The target, thioredoxin, offers a site where a helix runs through a loop into a strand, mixing charged side chains, greasy ones and backbone polar groups. A binder has to cover the nonpolar surface while replacing the hydrogen bonds that polar groups lose when water leaves. All structures and binding outcomes here are computed predictions, not laboratory measurements.

Target sequence: MEISKHIYLATTEGCEACRIMERILKQVQRDNVYTFSIQVRDYKLLPEFIRVDLVLTDFPTLIFLENNVIKYNVTGTMSAKKLQEIIKDLHFN

Starting nanobody: QVKLEESGGGLVQAGGSLRLSCAASERDLSDKLMAWFRQAPGAEREFVAVISWGSGRTYYADSVKGRFTISRDNAKVTVYLQMNNLKREDTAVYFCAVNDLWDKPVISPESYYWGQGTQVTVSS

Here is the predicted structure of the unmutated complex.
């Protein structure tokens, strides 16, 4: 079974905003039961192809992937409502 | 560890209906996803349906959409799978499962802890 759509939340140590965004991701997943993968990773542990294609200077950063292609990324926190709007606009579920 | 006890399997004619039950040992499932998977002889386990205990939100495999319904009963701490219009290809061992890892795909078998399974056999 292969999952084509992934969201990464790129984080760094000591990042309060990252903890907030992780909590929002949990809320959105439990409320909607999306089938795509969600992965919270310290930016140094992201897959190499993401690190090569995307210069990460600010955290947290959400990264939307389809078939290993970065479709969208955005830095900072957002509301659960805004996150759900992005997911819908990208046709991620 | 959550213990899962499936029941309700059996032999049924094609076109018929059957309801599976899965009792969970844990009282607080508010942050859990509960699912049904199935495994036909010689095949890998495949996703059937999932329900978020807290929200009641559901998702179904395309092969069962419109025919199967997953639901839960908070008081009995039980998940159900109502299977209607059964077909021969629905014959399988059905496994109740619980997902503790929110950050894993809901349709992936490796995201779940499993019950022992209950056999469903659909005859012509």
């Amino acid at each position: 079974m292969e999952i084509s759509k992934h969201i990464y939340l790129a984080t760094t140590e000591g990042c309060e905003a990252c903890r907030i965004m992780e909590r929002i991701l949990k809320q959105v997943q439990r409320d909607n039961v999306y089938t795509f993968s969600i992965q919270v990773r310290d930016y140094k542990l992201l897959p190499e192809f993401i690190r090569v294609d995307l210069v990460l200077t600010d955290f947290p950063t959400l990264i939307f992937l389809e078939n290993n292609v970065i479709k969208y990324n955005v830095t900072g926190t957002m509301s659960a409502k805004k996150l759900q709007e992005i997911i819908k606009d990208l046709h991620f579920n | 560890q959550v213990k899962l006890e499936e029941s309700g399997g059996g032999l049924v004619q094609a076109g018929g209906s059957l309801r599976l039950s899965c009792a969970a040992s844990e009282r607080d499932l508010s942050d859990k996803l509960m699912a049904w998977f199935r495994q036909a002889p010689g095949a890998e386990r495949e996703f059937v349906a999932v329900i978020s205990w807290g929200s009641g939100r559901t998702y179904y495999a395309d092969s069962v959409k419109g025919r199967f319904t997953i639901s839960r009963d908070n008081a009995k701490v039980t998940v159900y799978l109502q299977m209607n219009n059964l077909k021969r290809e629905d014959t399988a061992v059905y496994f109740c499962a619980v997902n503790d890892l929110w950050d894993k795909p809901v349709i992936s078998p490796e995201s779940y802890y499993w019950g022992q399974g209950t056999q469903v056999t659909v005859s012509s």

Residues are numbered sequentially along each chain, not by an antibody scheme. Each round swaps residues in the binding loops (CDRs) of the incumbent, the best nanobody so far.

## Round 1: position 55

The starting nanobody has no reliable placement on the target, so no contacts can be assigned to its S55. What does S55G, in CDR2, do?

Predicted binding is reduced. The variant is equally hard to place, leaving no contacts to explain why. Serine stays.

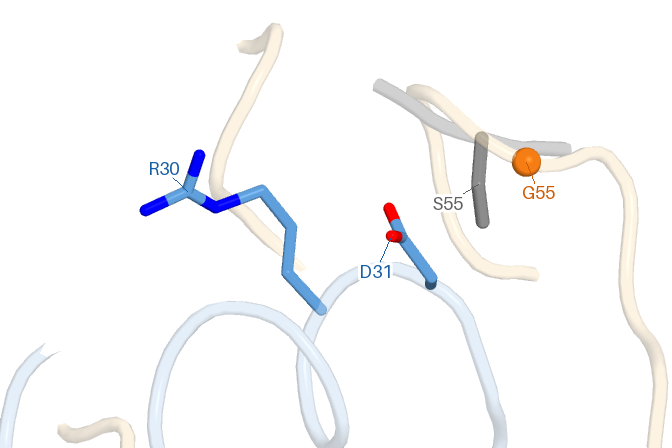
S55G near target R30 and D31, with the old side chain gray, the new one orange and target residues blue. Throughout, dashed lines are the polar contacts of just the one model drawn; the discussion ignores those that don't recur across predictions.

## Round 2: position 105

Binder P105, in CDR3, likewise has no assignable partner. How does P105S fare?

Predicted binding is improved, and the variant becomes the incumbent. It now docks convincingly, with S105 resting against target I3 and hydrogen bonding to the backbone of target T35. Serine supplies hydrogen-bond donors and flexibility that proline lacks, which may let the loop settle.

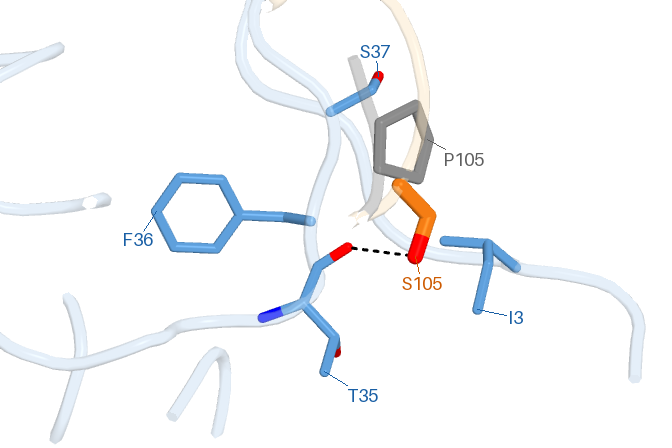
P105S with target I3, T35, F36 and S37.

## Round 3: three loops

Binder L33 (CDR1) leans on target R30, S52 (CDR2) hydrogen bonds to that arginine's backbone, and K104 (CDR3) has no lasting partner. What follows from L33M, S52W and K104Y?

Predicted binding is sharply reduced, and the docking becomes uncertain. Tryptophan may crowd the spot where serine bonded, but any of the three swaps could be responsible.

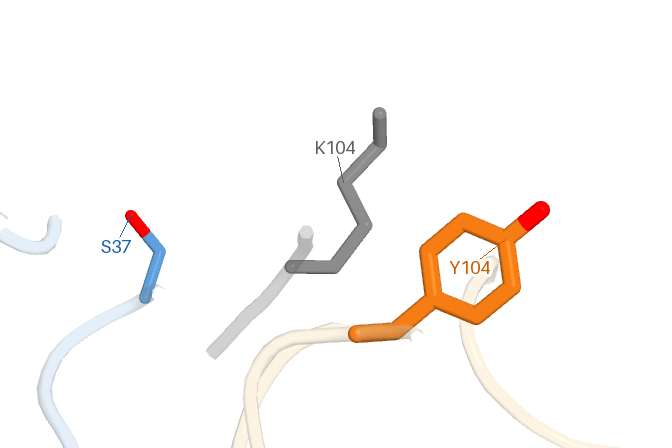
K104Y laid onto the earlier design's pose, near target S37.

## Round 4: position 102

In CDR3, W102 lies against target K26 and I38. What happens with W102R?

Predicted binding is greatly reduced, with no dependable pose. Isoleucine and the lysine's hydrocarbon stem probably prefer a nonpolar partner, and nearby positive charges may repel arginine.

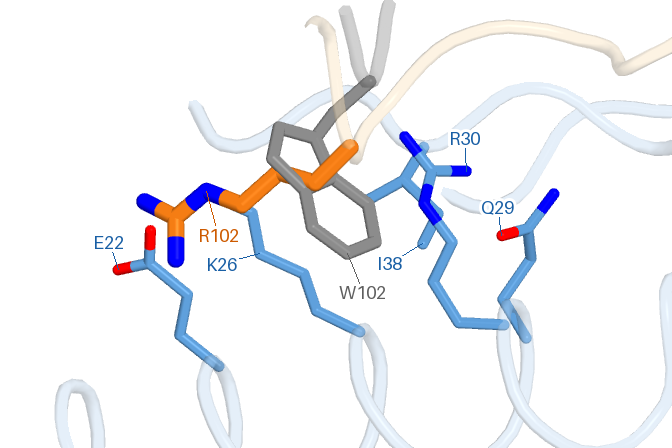
W102R laid onto the earlier design's pose, among target E22, K26, Q29, R30 and I38.

## Round 5: along CDR3

Binder W102 covers target K26 and I38, D103 grazes I38 and Q39, and S105 meets I3 and the T35 backbone. How does W102R behave alongside D103T and S105R?

Again predicted binding is much reduced, and no clear pose emerges. W102R alone does as much, so the added swaps fail to rescue it and cannot be judged separately.

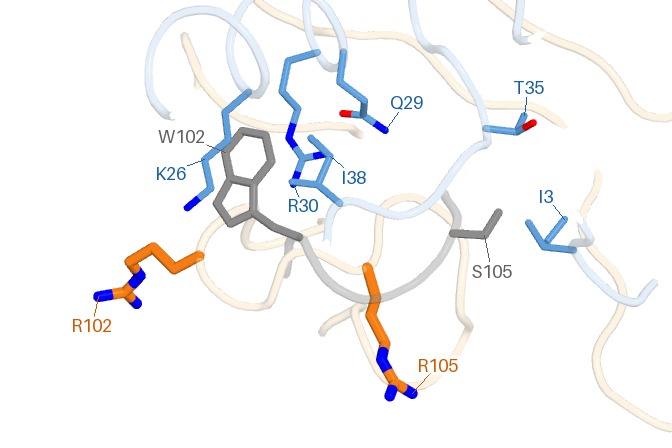
W102R and S105R laid onto the earlier design's pose, near target I3, K26, R30, T35 and I38.

## Round 6: position 100

D100, in CDR3, makes no persistent contact with the target. What does reversing its charge through D100K do?

Predicted binding is essentially unchanged, and the incumbent stays. Lysine finds no steady partner either, which likely explains the tolerance. Elsewhere, binder V106 gains contact with target Y34, while binder N99 loses a hydrogen bond to target R30.

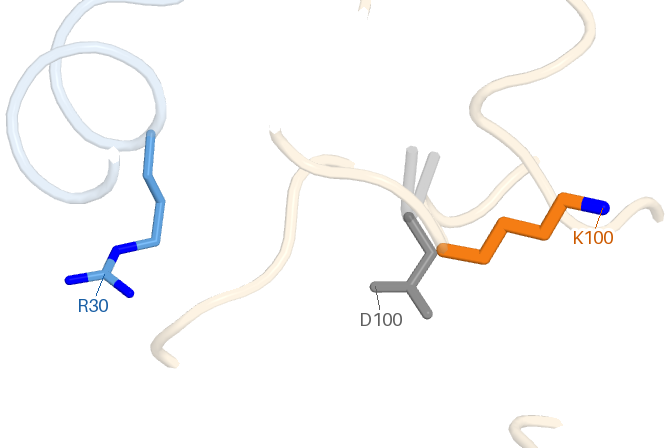
D100K near target R30.

## Round 7: positions 102 and 105

With binder W102 still on target K26 and I38, and S105 on I3 and T35, what comes of W102Q and S105V?

Predicted binding is heavily reduced, and the nanobody cannot be placed reliably. Glutamine may be too polar for its patch, and valine cannot form side-chain hydrogen bonds. Their effects cannot be separated.

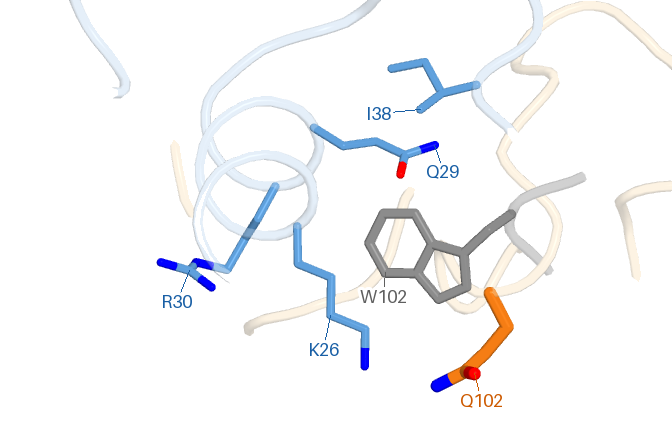
W102Q with target K26, Q29, R30 and I38.

## Round 8: within CDR2

Binder S55 touches target D31 and hydrogen bonds to its backbone, while binder R57 rests on target N32. How are S55Y and R57L received?

The pose becomes doubtful and predicted binding is steeply reduced. A bulky ring and a greasy side chain plausibly suit this polar stretch poorly, though neither is tested alone.

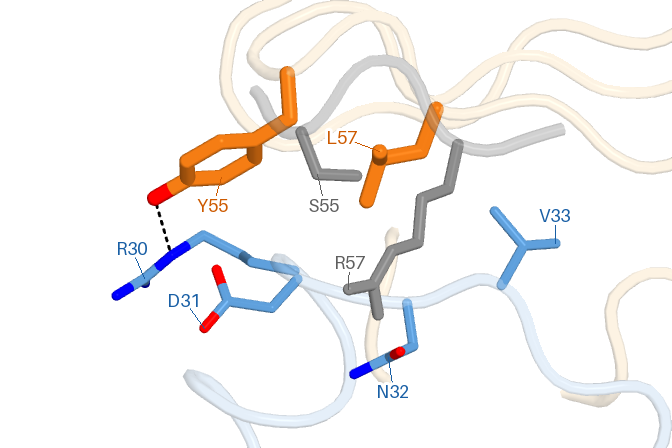
S55Y and R57L beside target R30, D31, N32 and V33.

## Round 9: positions 59, 101 and 103

Y59, in CDR2, lies against target T35. In CDR3, L101 brushes target R30, and D103 skims I38 and Q39. What do Y59A, L101I and D103H bring?

Predicted binding is reduced, with no trustworthy pose. Alanine cannot cover what the tyrosine ring did, one possible cause among three.

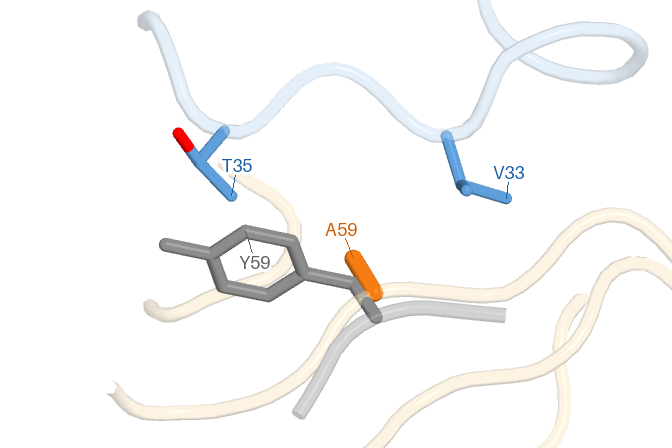
Y59A near target V33 and T35.

## Round 10: positions 33 and 57

Binder L33 contacts target R30, and binder R57 contacts target N32. What is the effect of the conservative pair L33I and R57K?

Predicted binding is improved, and both swaps are carried forward. Binder I33 reaches target V33 as well as R30, while K57 only skims target D31, N32 and V33. Binder N99 loses its hydrogen bond to R30. The extra nonpolar contact may help, but the credit belongs to the pair.

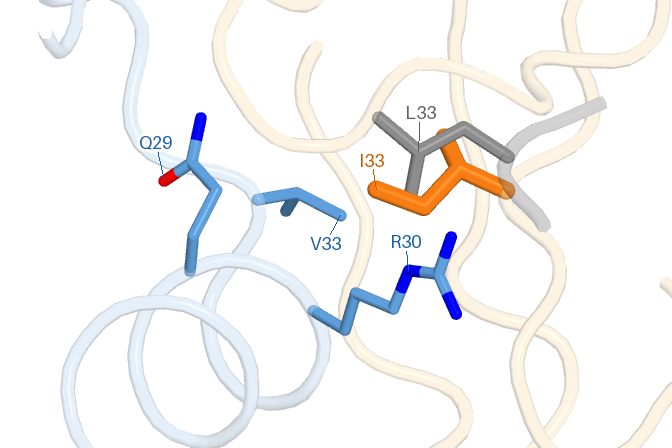
L33I with target Q29, R30 and V33.

## Round 11: positions 31, 55 and 104

The binder's D31, in CDR1, holds target R30 through a salt bridge and a backbone hydrogen bond. Binder S55 touches the target's D31 and bonds to its backbone, and binder K104 grazes target Q29. What do D31L, S55I and K104Y do?

Predicted binding is strongly reduced, and no convincing pose remains. Leucine cannot form the salt bridge and isoleucine lacks serine's hydroxyl, so lost polar contacts are a plausible cause, though not an isolated one.

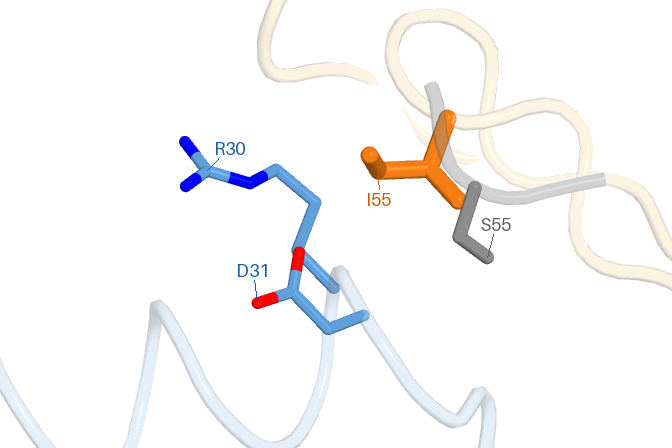
S55I beside target R30 and D31.

## Round 12: back to 102

Binder W102 now spans target E22, L25, K26, I38 and V40. How does W102I compare?

Predicted binding is greatly improved, giving a new incumbent. I102 keeps E22, L25, K26 and I38, trading V40 for Q29. Given the arginine and glutamine variants, the position seems to favor nonpolar character, and a compact side chain may fit better between helix and strand.

Other contacts shift too. Binder S55 moves its hydrogen bond from the backbone of target D31 to that of R30, and K57 settles against target D31. Binder D31 loses its backbone bond to R30, and binder I33 leaves target V33.

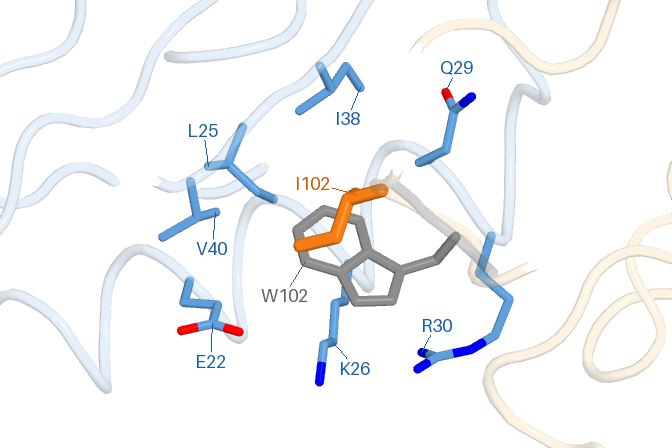
W102I among target E22, L25, K26, Q29, I38 and V40.

## Round 13: position 104

Binder K104 now forms a backbone-to-backbone hydrogen bond with target I38 and lies along Q39. What does K104Q change?

Predicted binding is reduced. The backbone bond survives and the Q39 contact goes, though that alone need not explain the decline. Lysine stays.

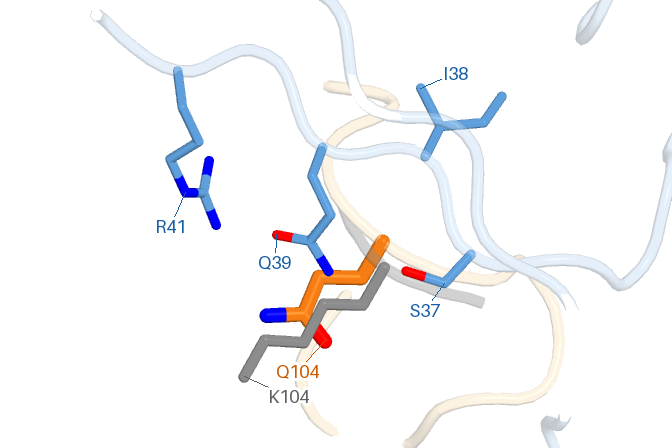
K104Q beside target S37, I38, Q39 and R41.

## Round 14: positions 101, 104 and 107

In CDR3, L101 touches target Q29 and R30, K104 meets I38 and Q39, and I107 covers M1, I3 and T35. What results from L101F, K104Q and I107V?

Predicted binding is reduced, so the incumbent holds. F101 touches only target K26, Q104 keeps just its backbone bond, and V107 retains only T35. Binder D103 gains a salt bridge to target R41, while binder D31 loses its bridge to R30. K104Q, unfavorable alone, may account for the drop.

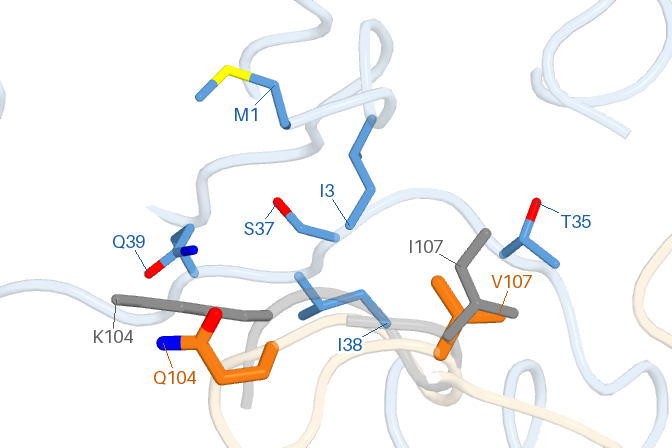
K104Q and I107V with target M1, I3, T35, I38 and Q39.

## Round 15: positions 101, 103 and 107

The incumbent still has L101 on target Q29 and R30, I107 on M1, I3 and T35, and D103 just reaching I38. What if L101F and I107V come with D103E?

Predicted binding is improved, and all three swaps are kept. F101 spreads over target K26, Q29, I38 and V40, and V107 touches M1 and T35. E103 forms a salt bridge with target R41 and a hydrogen bond to the V40 backbone. Binder I102 gains a backbone bond to target Q29, while binder D31 loses its bridge to R30.

Glutamate's extra reach may anchor the loop so that the ring can seat. However, this variant also differs from the previous round's in keeping K104, so D103E cannot take sole credit.

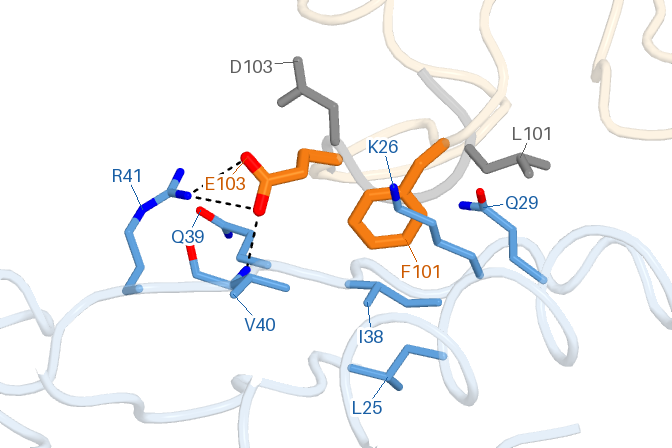
L101F and D103E among target K26, Q29, I38, V40 and R41.

## Round 16: back to 104

Binder K104 retains its backbone bond to target I38 and its contact with Q39. How does K104S fare?

Predicted binding is about unchanged, and lysine is retained. Serine keeps the backbone bond without touching Q39, suggesting that this contact is dispensable here. Glutamine showed the same pattern in an earlier design, so the contacts do not explain its penalty.

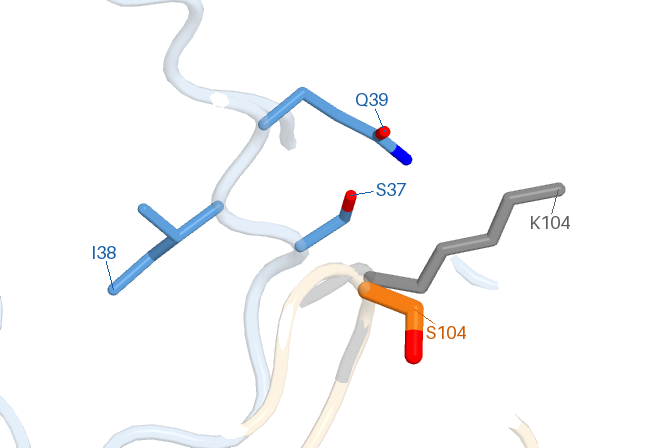
K104S beside target S37, I38 and Q39.

## What this target wants

The best design overall comes from round 15, with a confidently modelled interface and predicted binding greatly improved over the start.

Final sequence: QVKLEESGGGLVQAGGSLRLSCAASERDLSDKIMAWFRQAPGAEREFVAVISWGSGKTYYADSVKGRFTISRDNAKVTVYLQMNNLKREDTAVYFCAVNDFIEKSVVSPESYYWGQGTQVTVSS

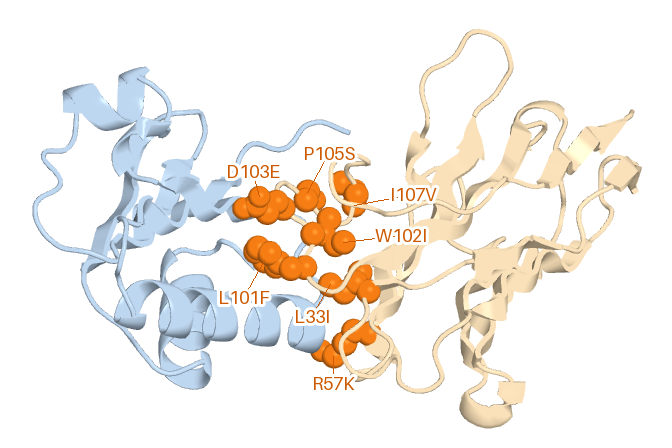
The final complex, with the target pale blue, the binder pale orange and side chains that differ from the start as orange spheres.

The predictions favor a CDR3 that combines nonpolar packing with backbone hydrogen bonds. The clearest single-swap evidence supports a compact hydrophobic residue at binder position 102 and serine over proline at 105. In the final model, F101 covers the target's K26, Q29, I38 and V40 patch, while I102 bonds through its backbone to Q29. Acidic E103 pairs with target R41, position 104 (lysine or serine) bonds backbone-to-backbone with I38, and V106 and V107 flank T35.

The other loops hold the target's helix end and adjoining loop. Small polar S52 and S55 bond to the backbone of target R30, binder D31 and I33 touch R30 and Q29, and V50, K57 and Y59 cover target V33 and T35.

The predictions disfavor arginine at 102, glutamine at 104 and, in the starting design, glycine at 55. With less certainty, since these swaps come in groups, they also argue against bulky residues at 52 or 55, glutamine at 102 and removing the ring at 59.